Designing a minibinder against RecO

This site on the DNA repair protein RecO, from the Patescibacteria group, mixes hydrophobic side chains with lysines and acidic residues. A binder faces the problem of covering nonpolar surface while accommodating charged groups that are costly to take out of water.

Target sequence, possibly a single domain of the protein: MKKSLKTEALVLKKKYLLGKNLLLTLFTQNYGKITVLAYGIKNIKSRRLSHIETSNLIIALIEKKAGRYYLKETQLISAFSLIKKEALKLKFLYFFLFILDRILPENQKEEKAYLITKKFLIDLSCDDNFNSNKFFKYQNKILMILGYLQKKLKEKNLSLFIEELIDEKIPPFLKV

Starting minibinder, 68 residues: SEEEEFLKEIFALLLKLLAIIQRLKDSGSTDSADIQSLFSEAAKAEEDGDIEGIRKVVERAEEIAARQ

All structures and binding effects here are computed predictions, not experimental findings. Each round makes a substitution in the reference, the best binder so far, beginning with the starting design.

1. Problem: Tell me if F11Y is predicted to compromise binding. Solution: No, predicted binding is about the same. In helix 1, binder F11 rests against target L115, K118, K119 and I122. Tyrosine keeps only L115 and K119, but new contacts elsewhere, including a salt bridge from binder K8 to target E111, may compensate. The reference is unchanged.

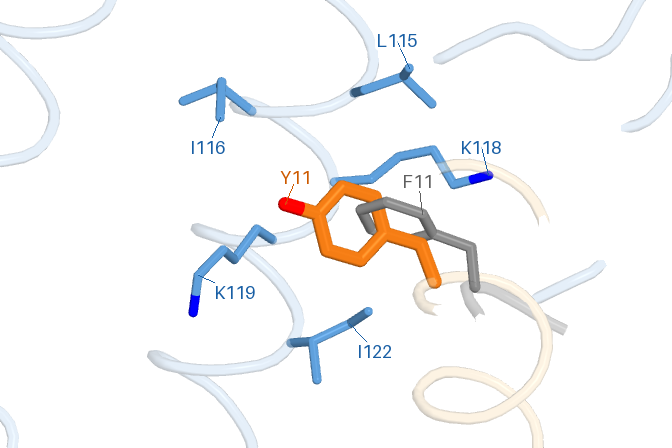
F11Y beside target L115, K118, K119 and I122, with the old side chain gray, the new one orange and target residues blue. Dashes in these pictures mark polar contacts in a single prediction; the discussion ignores those that don't recur across predictions.

2. Problem: Categorise the expected effect of Q36F: affinity-enhancing, affinity-reducing or affinity-neutral. Solution: Strongly affinity-reducing in the model. Binder Q36, in helix 2, hydrogen-bonds to target D127 and the backbone of D128. Phenylalanine only grazes this region, and its inability to make those bonds probably explains the loss.

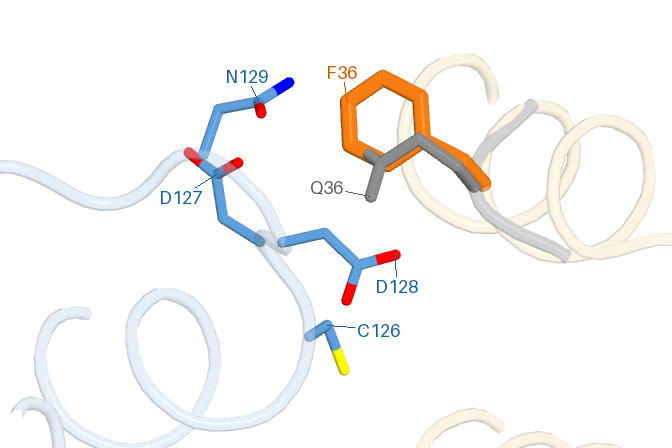
Q36F beside target C126, D127 and D128.

3. Problem: Is modelled complex formation favoured or disfavoured by Q22E? Solution: Heavily disfavoured in the prediction. Binder Q22, in helix 1, lies against target L82, whereas the variant cannot be placed reliably. A charge beside leucine may be costly to desolvate, though no new contacts are available to confirm this.

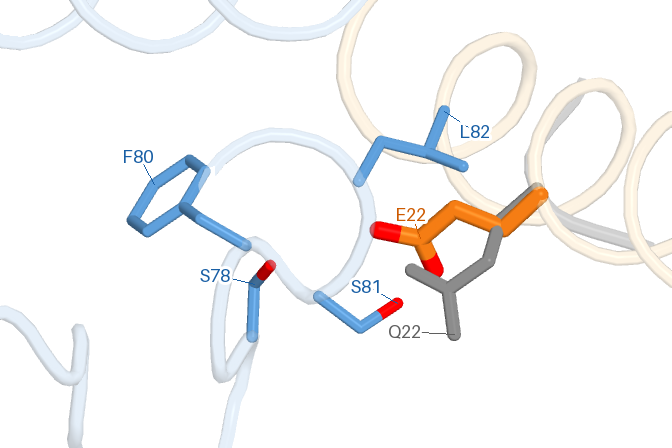
Q22E near target F80, S81 and L82.

4. Problem: How does predicted binding shift, if at all, with F39K? Solution: It shifts downward. Binder F39, in helix 2, covers target D123, C126 and D127. Lysine keeps C126 and pairs with target D128, while binder K25 loses its own bridge to D128. Binder L18 and I21 also lose packing, so the new charge seems a poor exchange for the ring.

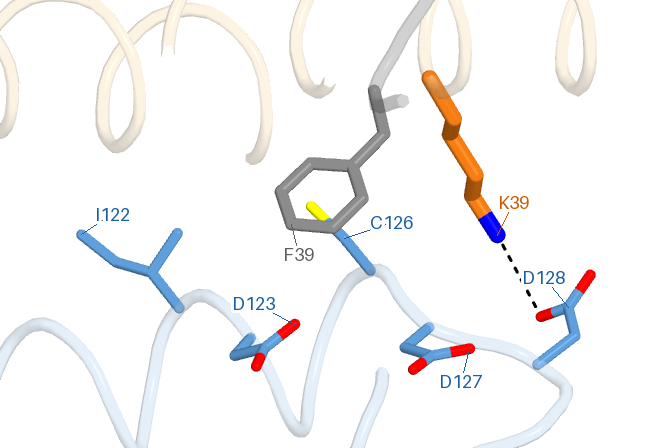
F39K beside target D123, C126, D127 and D128.

5. Problem: Evaluate G49D: better binder, worse binder or equivalent? Solution: A better predicted binder. Neither glycine nor aspartate at this loop position touches the target consistently, so the contacts do not explain the gain. G49D joins the reference.

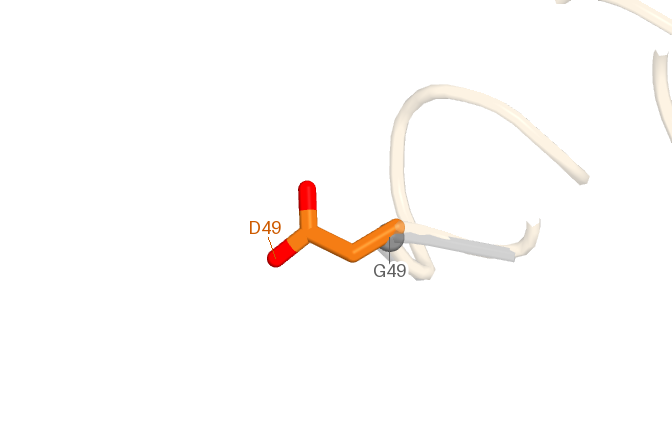
G49D, with no target residue close enough to be drawn.

6. Problem: Tell me if Q36R is predicted to compromise binding. Solution: Yes, severely. Arginine forms a salt bridge with target D128 but gives up glutamine's hydrogen bonds to D127 and the D128 backbone. Complementary charge apparently cannot replace those directional bonds.

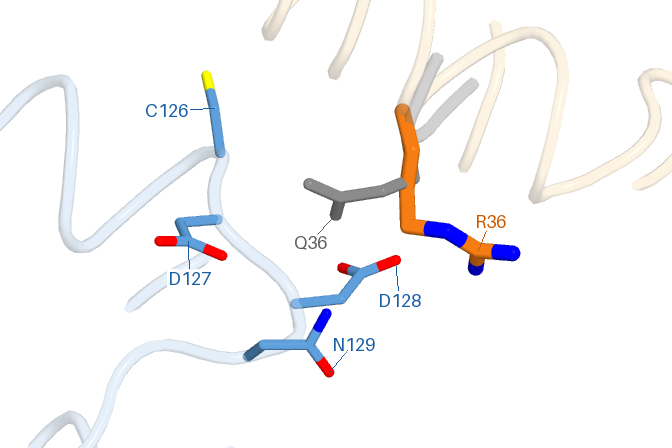
Q36R beside target C126, D127 and D128.

7. Problem: Categorise the expected effect of E46R: affinity-enhancing, affinity-reducing or affinity-neutral. Solution: Sharply affinity-reducing, as computed. Binder E46, in helix 2, forms a salt bridge with target K119, and the variant has no dependable bound arrangement. Placing a positive charge near that lysine plausibly turns attraction into repulsion.

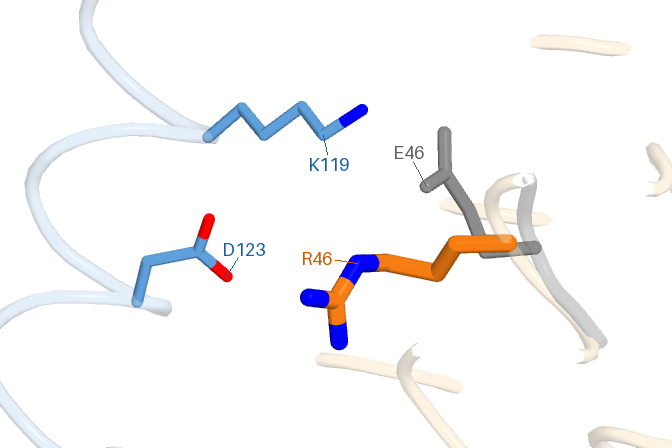
E46R laid onto the earlier design's pose, near target K119 and D123.

8. Problem: Is modelled complex formation favoured or disfavoured by F39K in the reference carrying G49D? Solution: Disfavoured in the prediction. Lysine pairs with target D128 and now also hydrogen-bonds to the backbone of C126. However, binder L18 again loses target F80, binder I21 loses target C126, and binder K25 loses its salt bridge. The added bond appears insufficient to offset these losses and the missing ring.

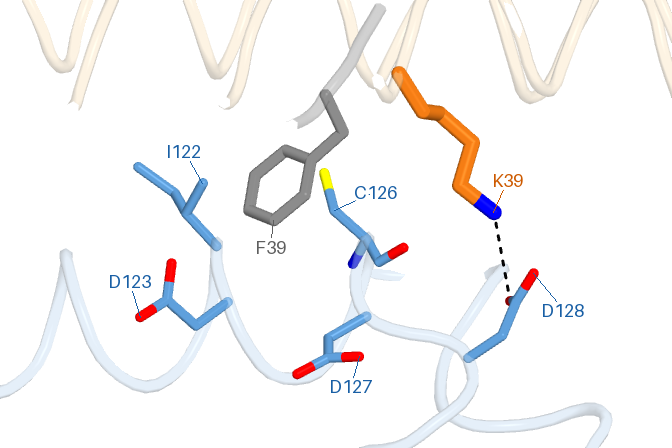
F39K near target I122, D123, C126 and D128.

9. Problem: How does predicted binding shift, if at all, with L15K? Solution: It shifts far downward. Binder L15, in helix 1, nestles against target L57 and I122, while the lysine variant finds no convincing placement. These hydrocarbon side chains offer a charge no partner, which likely makes burying it expensive.

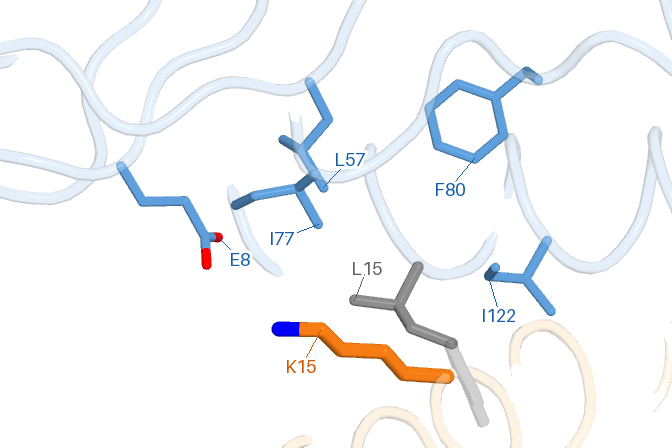
L15K near target L57, I77, F80 and I122.

10. Problem: Evaluate Q36K: better binder, worse binder or equivalent? Solution: A much worse predicted binder. Lysine still touches target D128 but makes neither of glutamine's hydrogen bonds, and binder F11, L18 and I21 each lose packing. As with arginine, the missing bonds seem to outweigh any attraction to the target's aspartates.

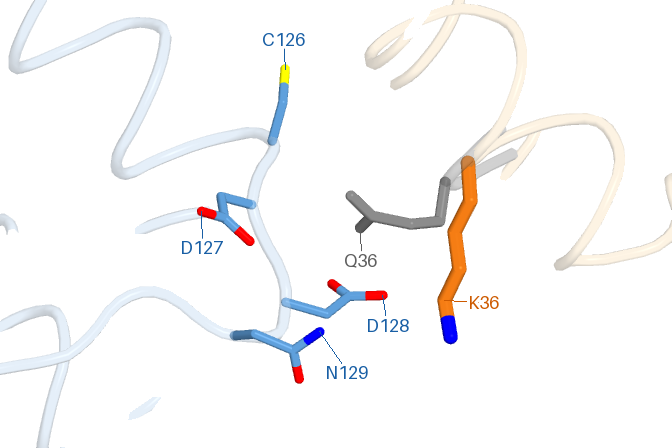
Q36K beside target C126, D127 and D128.

11. Problem: Tell me if Q36A is predicted to compromise binding. Solution: Yes, greatly. Alanine loses the hydrogen bonds and makes no lasting target contact. Since a small side chain suffers as the large ones do, loss of the amide is a likelier common cause than crowding.

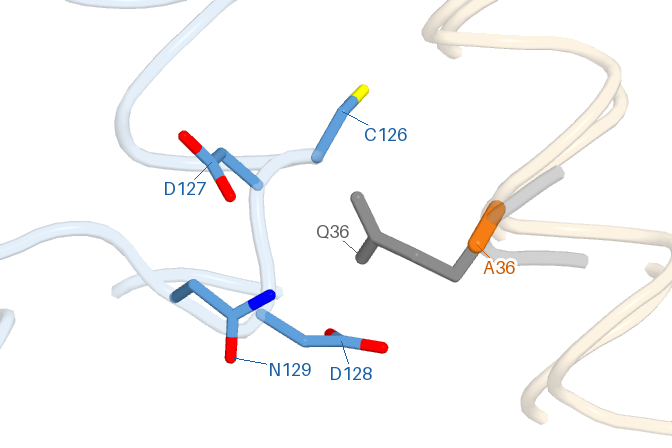
Q36A near target C126, D127 and D128.

12. Problem: Categorise the expected effect of L15H: affinity-enhancing, affinity-reducing or affinity-neutral. Solution: Affinity-reducing in the model. Histidine touches target I77 in place of L57 and I122, while binder L14 gains contact with target K119. The penalty is smaller than for lysine, consistent with a hydrophobic patch that tolerates a mostly neutral polar ring better than a full charge.

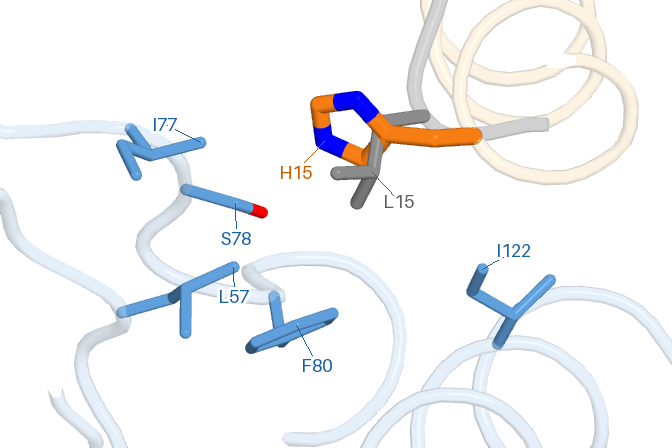
L15H near target L57, I77, F80 and I122.

13. Problem: Is modelled complex formation favoured or disfavoured by L18F? Solution: Strongly disfavoured in the prediction. Binder L18, in helix 1, fits against target F80 and C126, and with phenylalanine the binder's position becomes uncertain. Both side chains are hydrophobic, so the larger, rigid ring may simply be the wrong shape.

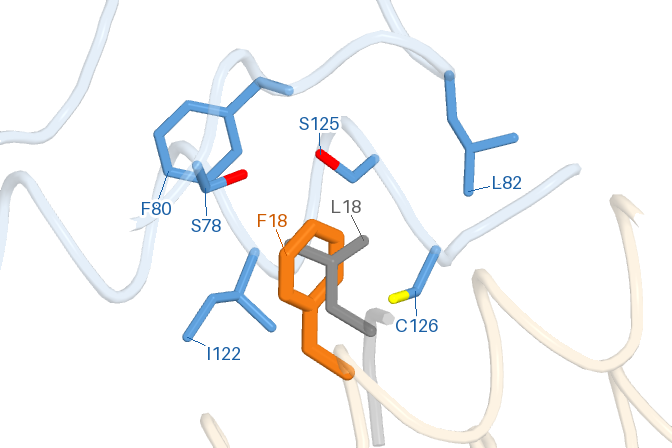
L18F near target F80, L82, S125 and C126.

14. Problem: How does predicted binding shift, if at all, with E4F? Solution: It shifts downward. Binder E4, early in helix 1, sits near the like charge of target E111. Phenylalanine removes that apparent repulsion and leans on E111, so the contacts give no clear reason for the decline.

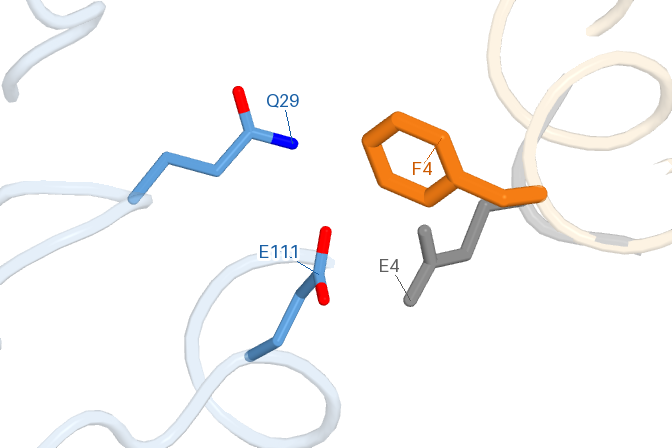
E4F near target Q29 and E111.

15. Problem: Evaluate E46N: better binder, worse binder or equivalent? Solution: A better predicted binder. The salt bridge to target K119 gives way to backbone-involving hydrogen bonds with that residue, plus packing against K119 and I122. The pose shifts: binder L18 gains target L82 and S125, binder F11 trades target L115 and K119 for L57, and binder L15 leaves L57. The gain may reflect this reseating as well as the new bonds. E46N joins G49D in the reference.

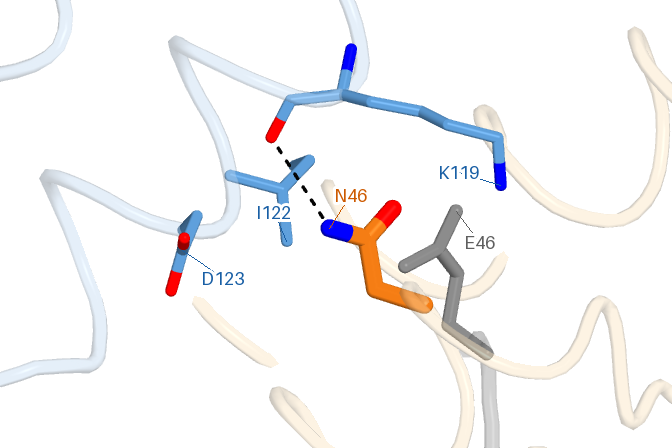
E46N with the old binder laid onto the new pose, near target K119, I122 and D123.

16. Problem: Tell me if F11Q is predicted to compromise binding. Solution: No, predicted binding strengthens. Glutamine loses the ring's contact with target L57 but keeps K118 and I122, and it hydrogen-bonds to the backbone of target L115. Binder K8 bridges to target E111, while binder E4 and L15 gain packing against target L115 and I122 respectively. An amide that both packs and bonds seems to suit this partly polar spot. F11Q joins the reference.

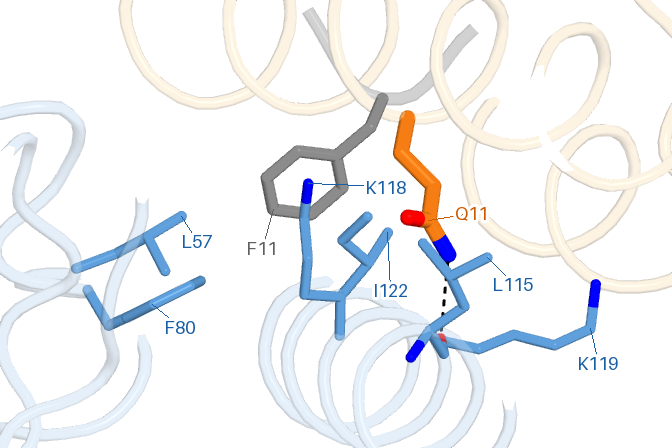
F11Q near target L57, L115, K118 and I122.

The best design overall is F11Q/E46N/G49D, predicted to bind far better than the start, with a confidently modelled interface.

Final sequence: SEEEEFLKEIQALLLKLLAIIQRLKDSGSTDSADIQSLFSEAAKANEDDDIEGIRKVVERAEEIAARQ

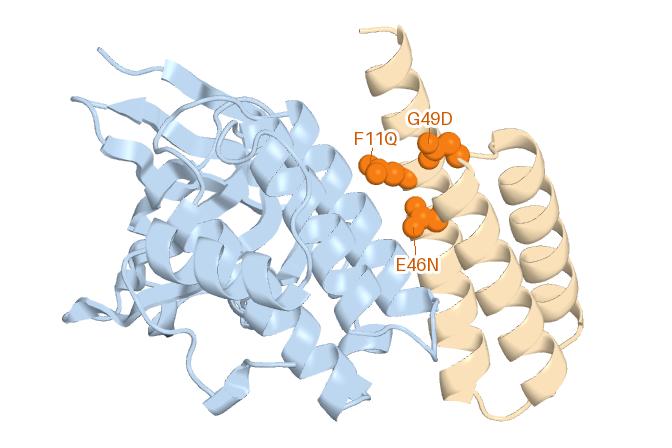
The whole final complex, with the target pale blue, the binder pale orange and the F11Q/E46N/G49D side chains as orange spheres.

The predictions favour a hydrophobic centre built from binder L15, L18 and F39, which in the final complex together cover target F80, L82, I122 and C126. Around it they favour neutral amides: binder Q11, Q22 and N46 hydrogen-bond to the target backbone at L115, L82 and K119 respectively. Complementary charges complete the interface, with binder K8 pairing with target E111, binder D26 with target K85, and binder D49 with target K119, a bridge absent when D49 is first introduced.

They also favour keeping binder E4 over phenylalanine, and keeping Q36, where every replacement tried fares far worse. The Q36 comparisons precede the pose shift, however, and that residue is not among the final contacts. The substitutions to avoid, according to the predictions, are those that put a polar or charged side chain at binder position 15, a bulky ring at 18, a negative charge at 22, or a positive charge at 39 or 46.